Mutations in a minibinder against Deinococcus orotate phosphoribosyltransferase

The target is orotate phosphoribosyltransferase from Deinococcus, and the binder is a 69-residue minibinder.

Target sequence: MPDQFRTAIADVLPSAEAVHERLAVLSNRDRLNVAEFFSGALPDVDVLIATPGAEALSHDLGALRGIPSVKVTSLAGHWTLVGSALHHPGDIRAARGPVRAAVISLELLAGQAEVAATVLATRRDWDVVAVAAAIERTDAAGHVHLSLLGVPVLTPVMLAGTPRGLVFERRIPHSA

Starting binder, the first baseline: MSDENKELIKDLRKLLKKAKKRAKNKKVLKDFMEFLKELMKFLSEDFKDFFSSDFFKEFFELFEEFEDD

This is the structural model for those sequences.
């Protein structure tokens, strides 16, 4: 478990606004704490796809795993994959089968960016084998959306919405 | 319809087939298809021509495939 990151989130609960602010200016120490957790827990992948805001986290994870990181970004109102590795044929390599990708996210809500990344990866014949999210909101549909696509979610911190704000969630089986 | 939109439909069809197999009920799948409909606005560079195109008809046909269960 990324204990430093989890403590940093606990310190600002139950305020959803404060959680979002903490994620936007996540310290290098807390970010590396999450990246090390993902490095130990993710299956083997050939490329990382950062969603908006997760670029630094994905870069740190890529450095730990020795693999490139690309990103999904909105350009002129449309999601597109961007990254220098997309233009250099040898930078993204799979030893066997299709390129395997993990999508890296700060907070999984409805999953718009994460599903967009999965669609864009599918167009390249990449296999998205996981979404790794620093936080999952259990009161939002993102986990269900990804489960319907057969994409597992790896997250160290699950938060639930209550009338009084966000609280840590006990693990609930997700079924699509 | 552009070649890029044709590839997008092909890839969405693959993903919708997976979702149909995995959905525990009709409501879950329907909610996911509405989510994808909104997401499509941000995935296609030619989206504003989309509503009068064969792409919209294909997407609607995928939705009706579920309704015929």

All structures here are computed rather than measured, and every verdict on binding is a prediction that rests on a modelled score of the interface.

Trial 1. The mutations p.Phe42Leu and p.Leu43Tyr, near the end of the binder's helix 2, are together predicted to impair binding. In the baseline, Phe42 lies against the target's Trp79 and pairs with it backbone to backbone, while Leu43 reaches Trp79 and the helix residues Ala116, Val119 and Leu120. Leu42 still touches Trp79, but its backbone pairing moves to His78. Tyr43 keeps only Trp79 and pairs through its backbone with Gly77. A likely reason is that the bulkier, more polar tyrosine gives up leucine's nonpolar contacts on the target helix, though the pair is not separated. The baseline stays.

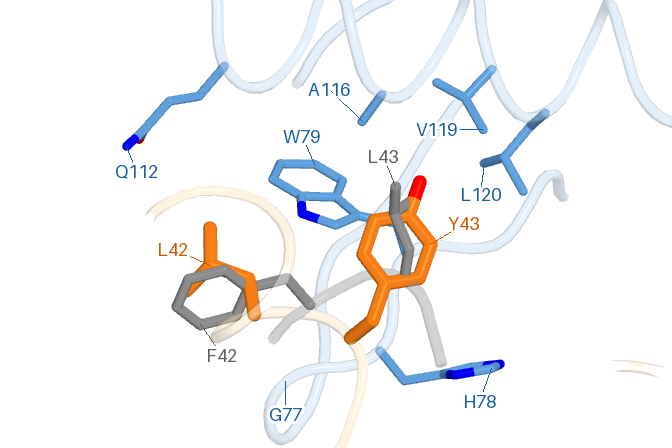
Close-up of p.Phe42Leu and p.Leu43Tyr, with the old side chains in gray, the new ones in orange and target residues, including Trp79, Ala116, Val119 and Leu120, in blue. Here and below, any dashes link polar atoms that lie close in one sampled model; some don't hold up in repeat predictions, and the text doesn't count them.

Trial 2. With p.Phe32His and p.Lys41Leu, both in helix 2, the binder is expected to be weaker than the baseline. Phe32 sits against the target's His145, Leu148 and Leu149. His32 still meets all three and adds a hydrogen bond to His145. Residue 41 is at the edge, where a slight contact shifts from Gly77 to His78. The extra hydrogen bond evidently does not compensate in the model, perhaps because histidine is smaller and more polar than phenylalanine beside two leucines. Lys41Leu may also contribute. The baseline is unchanged.

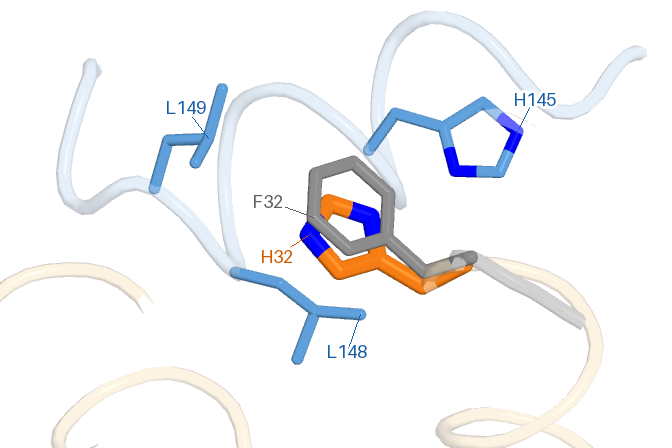
Close-up of p.Phe32His beside the target's His145, Leu148 and Leu149.

Trial 3. The single mutation p.Leu39Lys, in the middle of the helix 2 contact surface, has a negative predicted effect. Leu39 rests on the target's Gln112, Val115 and Ala116. Lys39 loses that side-chain contact and keeps only a hydrogen bond from its backbone to Gln112. The binder's Met40 now touches Val115 and Ala116, but Phe42 loses its backbone pairing with Trp79. The inference is that a charged side chain is poorly suited to a patch containing valine and alanine. Leu39 remains in the baseline.

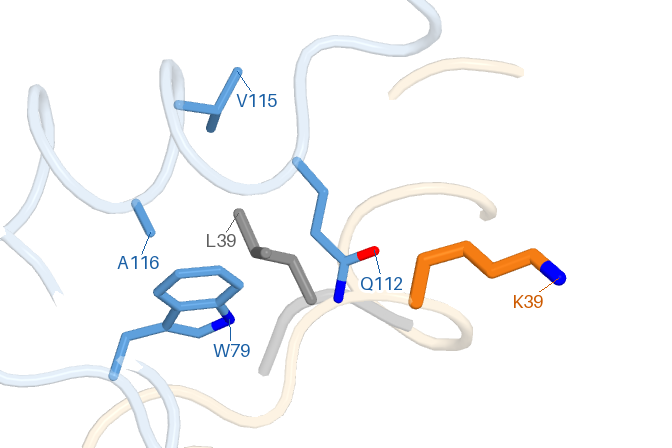
Close-up of p.Leu39Lys near the target's Gln112, Val115 and Ala116.

Trial 4. For p.Ser44Thr, in the loop after helix 2, predicted binding is about the same. Ser44 makes a hydrogen bond from its backbone to the target's His78, and Thr44 does likewise. Since the backbone makes this contact, a modest change of side chain can plausibly leave it intact. Elsewhere, the backbone of the binder's Glu4 gains a hydrogen bond to Arg123, with no clear benefit. The baseline keeps serine.

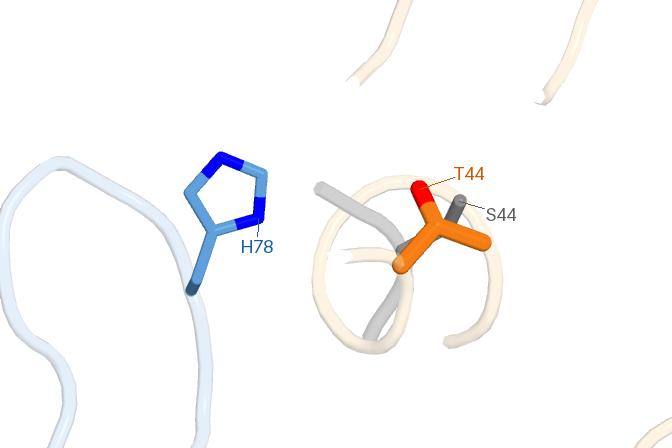
Close-up of p.Ser44Thr beside the target's His78.

Trial 5. The pair p.Val28Thr and p.Phe42Tyr, at the two ends of helix 2, leaves predicted binding essentially level with the baseline. Thr28 touches the target's Leu148, as Val28 does. Tyr42 keeps the backbone pairing with Trp79 but loses the side-chain contact that Phe42 makes there. The model seems to ask little of the side chain at position 42, although opposing effects from the two mutations could cancel. Neither is carried forward.

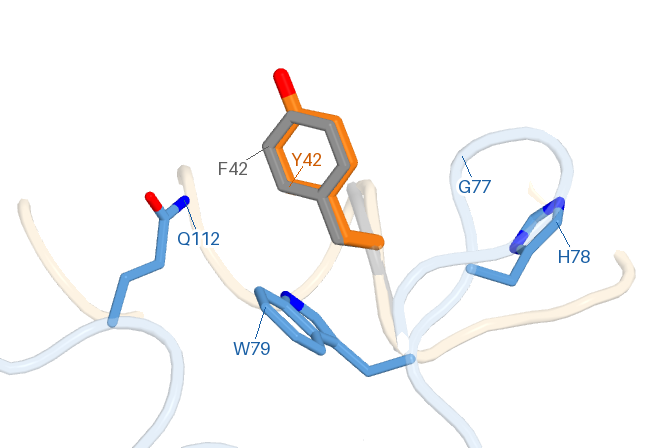
Close-up of p.Phe42Tyr with the target's Gly77, His78, Trp79 and Gln112.

Trial 6. The mutation p.Phe35Ile, in helix 2, is predicted to impair binding severely. Phe35 touches five target residues: Ala110 and Gly111 in a loop, and Gln112, Val115 and His145 in helices. With Ile35, the model finds no reliable placement of the binder, so there are no new contacts to compare. Isoleucine is nonpolar too, so the likely shortfall is the size and aromatic ring of phenylalanine. Phe35 stays in the baseline.

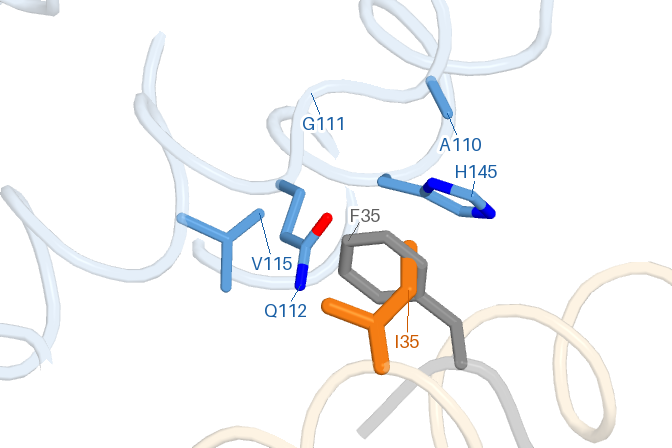
Close-up of p.Phe35Ile with the target's Ala110, Gly111, Gln112, Val115 and His145.

Trial 7. Placing a large side chain in helix 1 with p.Ala19Phe gives a binder expected to be far weaker. Ala19 is small and lies against the target's Leu148, where the two backbones also share a hydrogen bond. The Phe19 variant has no dependable modelled pose. The simplest inference is one of size: a close contact that accommodates alanine may have no room for a phenylalanine ring. The baseline retains alanine.

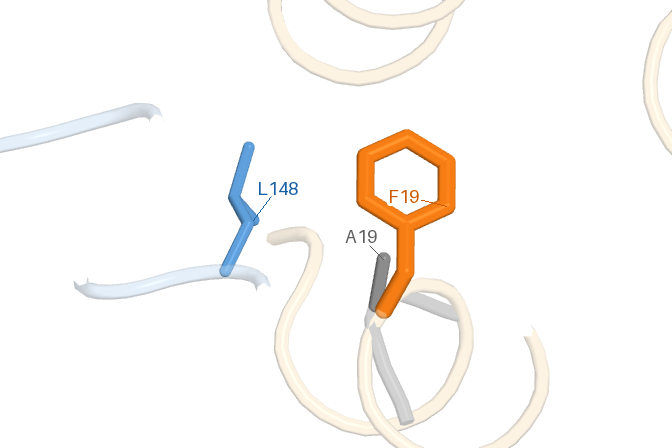
Close-up of p.Ala19Phe beside the target's Leu148.

Trial 8. The mutations p.Lys24Gly and p.Ser44Glu, in two different loops, are jointly predicted to impair binding. Lys24 has no lasting contact with the target, and neither does Gly24. At position 44, the backbone hydrogen bond to the target's His78 disappears, leaving Glu44 with only a slight touch. The side chain of the binder's Arg22 gains a hydrogen bond to the backbone of Leu148, which does not rescue the design. The lost bond at His78 may matter, but glycine could also loosen the loop between the helices, so the cause stays open. The baseline does not change.

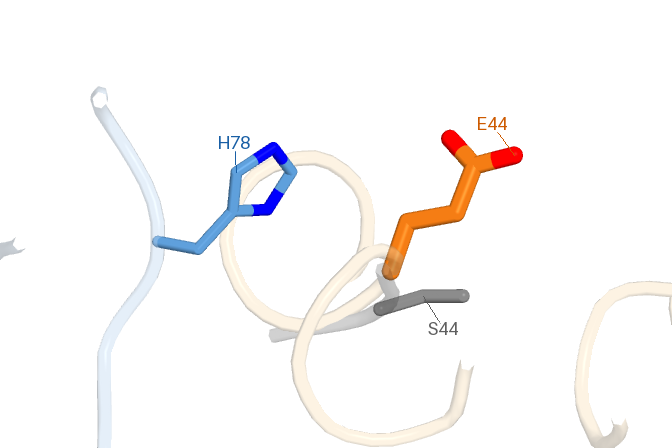
Close-up of p.Ser44Glu beside the target's His78.

Trial 9. The predicted effect of p.Asp11Leu, in helix 1, is positive. Both Asp11 and Leu11 lie against the target's Thr122 and Arg123. The binder's Lys18 gains contact with Leu149, while Ala19 loses its contacts with Leu148. Asp11 shows no salt bridge with Arg123, so the inference is that a nonpolar side chain uses this surface better than an unpaired negative charge. Leu11 is carried forward, and this design becomes the baseline.

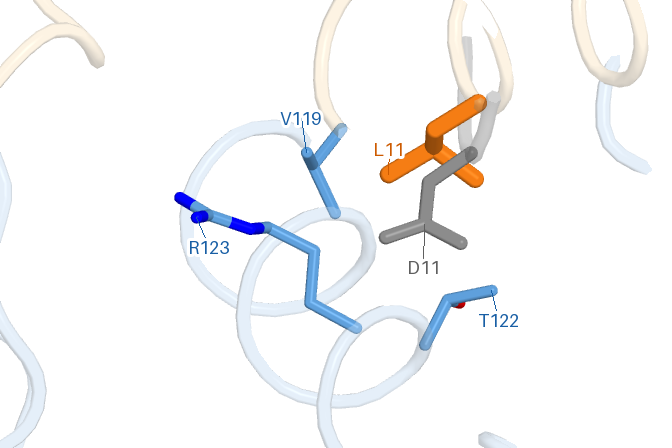
Close-up of p.Asp11Leu with the target's Val119, Thr122 and Arg123.

Trial 10. Changing two helix 2 aromatics at once, p.Phe32Ala and p.Phe35Met, is predicted to weaken binding greatly against the Leu11 baseline. Phe32 covers the target's His145, Leu148 and Leu149, and Phe35 covers the neighbouring stretch from Ala110 to Val115 as well as His145. The variant has no trustworthy pose. Removing both rings takes away much nonpolar surface, a plausible reason for the collapse, but the trial cannot divide the blame. Both phenylalanines stay.

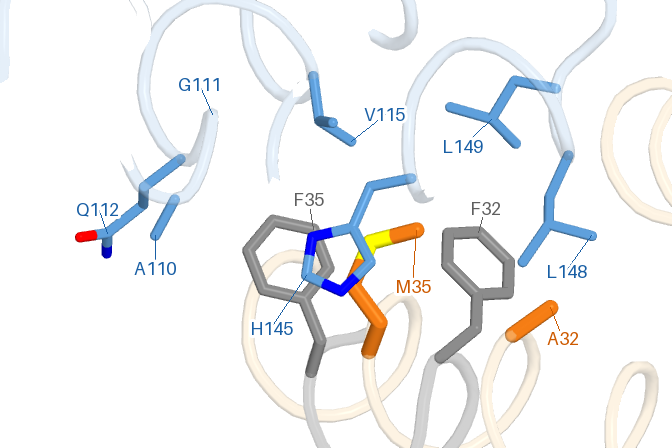
Close-up of p.Phe32Ala and p.Phe35Met with target residues including Gln112, Val115, His145, Leu148 and Leu149.

Trial 11. For p.Phe42Gly, near the end of helix 2, the model expects no real change. In the current baseline, Phe42 touches the target's Gly77 and pairs backbone to backbone with Trp79. Gly42 has no side chain to offer, yet the pairing with Trp79 persists. This suggests that the backbone, more than the phenyl ring, is what counts at position 42. The baseline keeps phenylalanine.

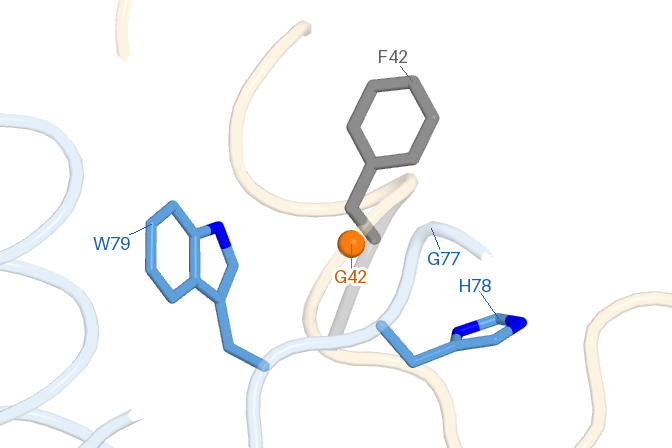
Close-up of p.Phe42Gly with the target's Gly77, His78 and Trp79.

Trial 12. The combination p.Leu11Phe and p.Phe32His, one mutation in each helix, is expected to be a much weaker binder. Leu11 rests on the target's Thr122 and Arg123, and Phe32 on His145, Leu148 and Leu149. No reliable pose remains for the variant, so its contacts cannot show which change does the damage. Histidine's greater polarity among the leucines may again be unfavourable. Leu11 and Phe32 remain.

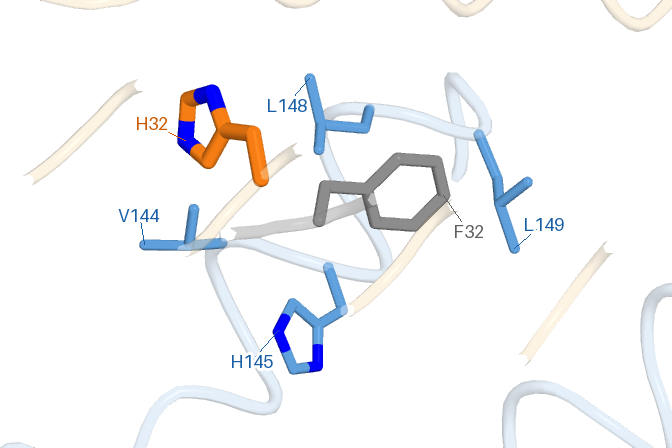
Close-up of p.Phe32His with the target's Val144, His145, Leu148 and Leu149.

Trial 13. The lone mutation p.Met40Glu, in helix 2, is predicted to impair binding by a wide margin. Neither Met40 nor Glu40 holds a lasting contact with the target. Around them, the binder's Lys24 loses its contacts with the target's Ala176, and Leu43 leaves Trp79, while Phe42 gains Trp79 and Gln112. These shifts do not explain so large a drop. Exchanging a nonpolar side chain for a negative charge is a possible cause, but only that. Met40 stays in the baseline.

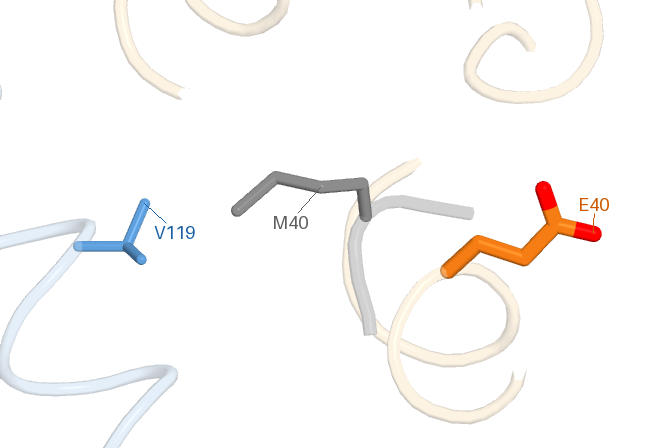
Close-up of p.Met40Glu with the target's Val119.

Trial 14. The neighbouring loop mutations p.Ser44Ile and p.Glu45Asp are together predicted to improve binding. Ile44 keeps the hydrogen bond from its backbone to the target's His78, and Asp45 touches His78 as lightly as Glu45 does. The binder's Leu43 loses contact with Trp79. Nothing in these contacts accounts for the gain, and the trial does not show which mutation brings it. Both are carried forward with Leu11 as the new baseline.

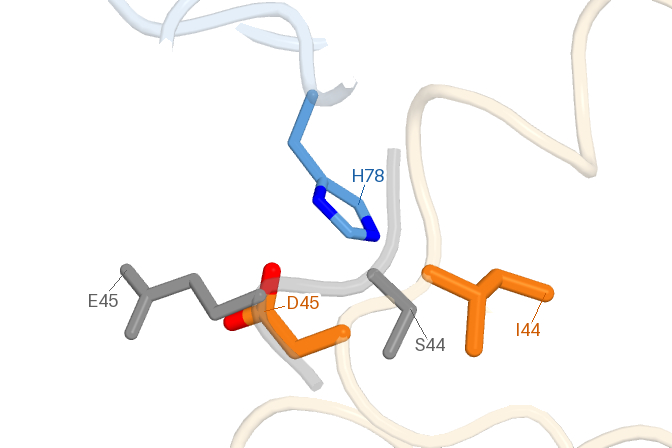
Close-up of p.Ser44Ile and p.Glu45Asp beside the target's His78.

Trial 15. Measured against that baseline, p.Leu11Met with p.Phe32Trp is expected to be a weaker binder. Leu11 now touches the target's Val119, Thr122 and Arg123, whereas Met11 keeps only Thr122. Trp32 holds on to His145, Leu148 and Leu149, and its side chain adds a hydrogen bond to the backbone of His145. The binder's Glu7 also gains contact with Arg123. The reduced contact at position 11 is one possible reason, though the larger tryptophan may carry a cost the contacts do not show. The baseline is retained.

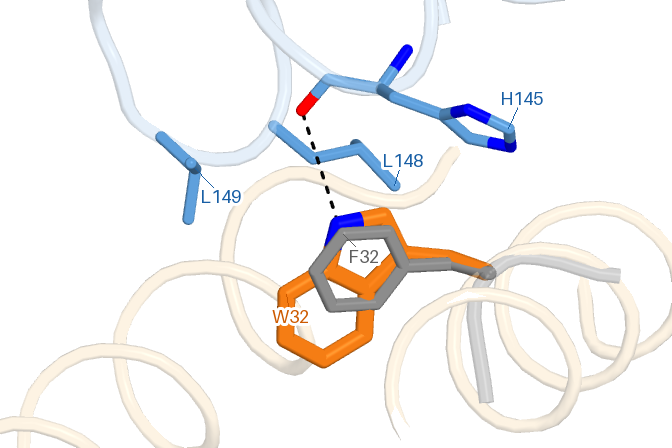
Close-up of p.Phe32Trp with the target's His145, Leu148 and Leu149.

Trial 16. The helix 1 mutations p.Leu11Phe and p.Lys18Asn have a negative predicted effect as a pair. Phe11 keeps the target's Val119 and Thr122 but loses Arg123. Lys18 lies along Leu149, while the shorter Asn18 makes only slight contact with Leu148. The side chain of the binder's Arg22 gains a hydrogen bond to the backbone of Leu148, without lifting the result. Lost contact at both positions is a reasonable inference, but their shares are unknown. Leu11 and Lys18 stay.

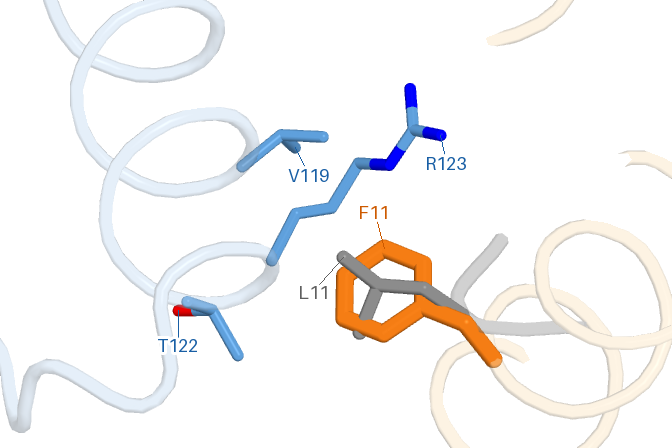
Close-up of p.Leu11Phe with the target's Val119, Thr122 and Arg123.

Trial 17. With p.Ala19Leu and p.Arg22Gln, also in helix 1, predicted binding falls sharply. Ala19 makes slight contact with the target's Leu148, and Arg22 lies against the same residue. The variant has no dependable pose. Leucine's extra bulk at position 19 may be the problem, but the loss of arginine's length and charge is tested at the same time. The baseline stands.

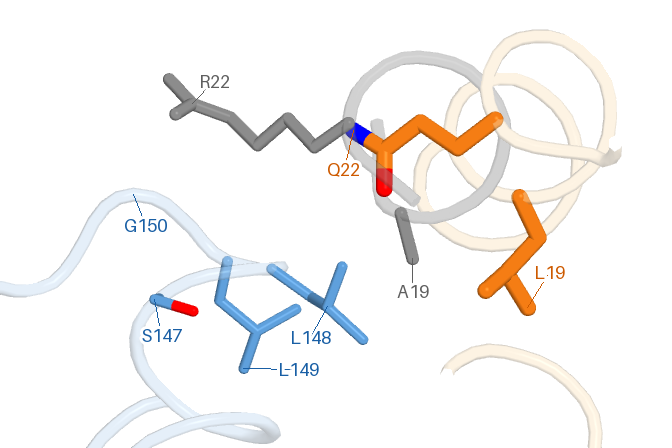
Close-up of p.Ala19Leu and p.Arg22Gln, laid onto the earlier design's pose, with the target's Ser147, Leu148, Leu149 and Gly150.

Trial 18. The pair p.Leu15Ala and p.Ala19Glu, in helix 1, is predicted to be far worse for binding. Leu15 rests on the target's Leu149, and Ala19 lies close to Leu148. Again the model gives no reliable pose. The pair trims a nonpolar contact and puts a larger, charged side chain near a leucine; either could be harmful, and they are not tested apart. The baseline is unchanged.

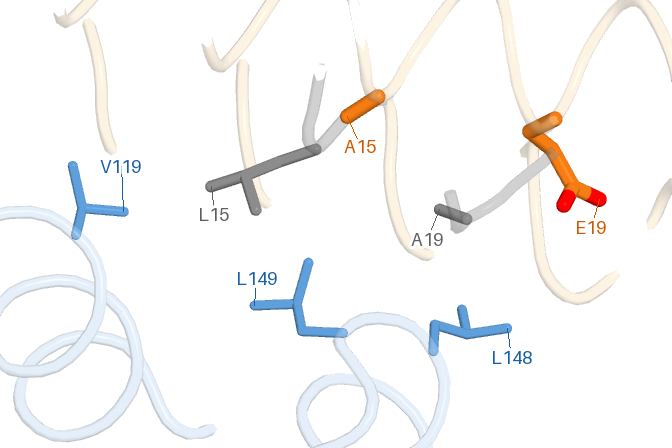
Close-up of p.Leu15Ala and p.Ala19Glu, laid onto the earlier design's pose, with the target's Val119, Leu148 and Leu149.

The overall best is therefore the design from trial 14, which carries p.Asp11Leu, p.Ser44Ile and p.Glu45Asp and is predicted to bind far better than the starting binder.

Final binder: MSDENKELIKLLRKLLKKAKKRAKNKKVLKDFMEFLKELMKFLIDDFKDFFSSDFFKEFFELFEEFEDD

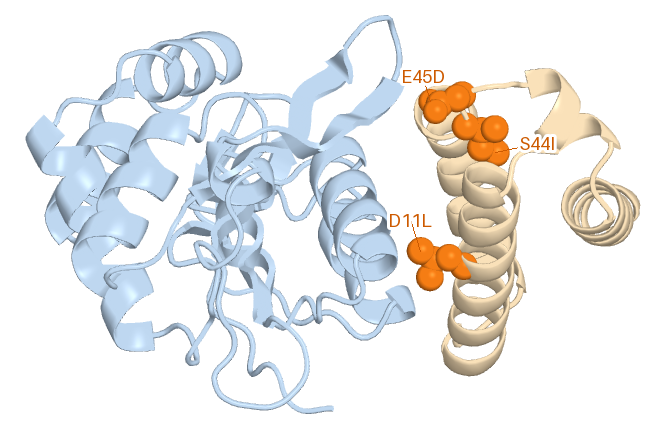
The whole final complex, with the target in pale blue, the binder in pale orange and the side chains that differ from the start as orange spheres.

What the predictions favor for this target is a largely nonpolar, two-helix surface. In helix 2, Phe35 is the clearest requirement: isoleucine alone is very costly, and methionine fails alongside a change at Phe32. Phe32 itself is best left as phenylalanine, since histidine, alanine and tryptophan all appear in losing designs, though always with a second mutation. Leu39 should stay nonpolar against Val115 and Ala116, and Met40 should not become glutamate, even though its contacts do not say why.

In helix 1, position 11 favors leucine over aspartate; phenylalanine and methionine do worse there, but only in pairs. Position 19 favors small alanine near Leu148: phenylalanine alone is very damaging, and leucine and glutamate fail in combinations. Leu15, Lys18 and Arg22 are sensible to keep, although none is tested alone.

Near His78 and Trp79, backbone contacts seem to matter most. Position 42 tolerates glycine, and position 44 accepts threonine. Isoleucine at 44 belongs to a winning pair, while glutamate there belongs to a losing one. The main things to avoid are charge within the nonpolar patches, bulk at position 19 and loss of the ring at position 35.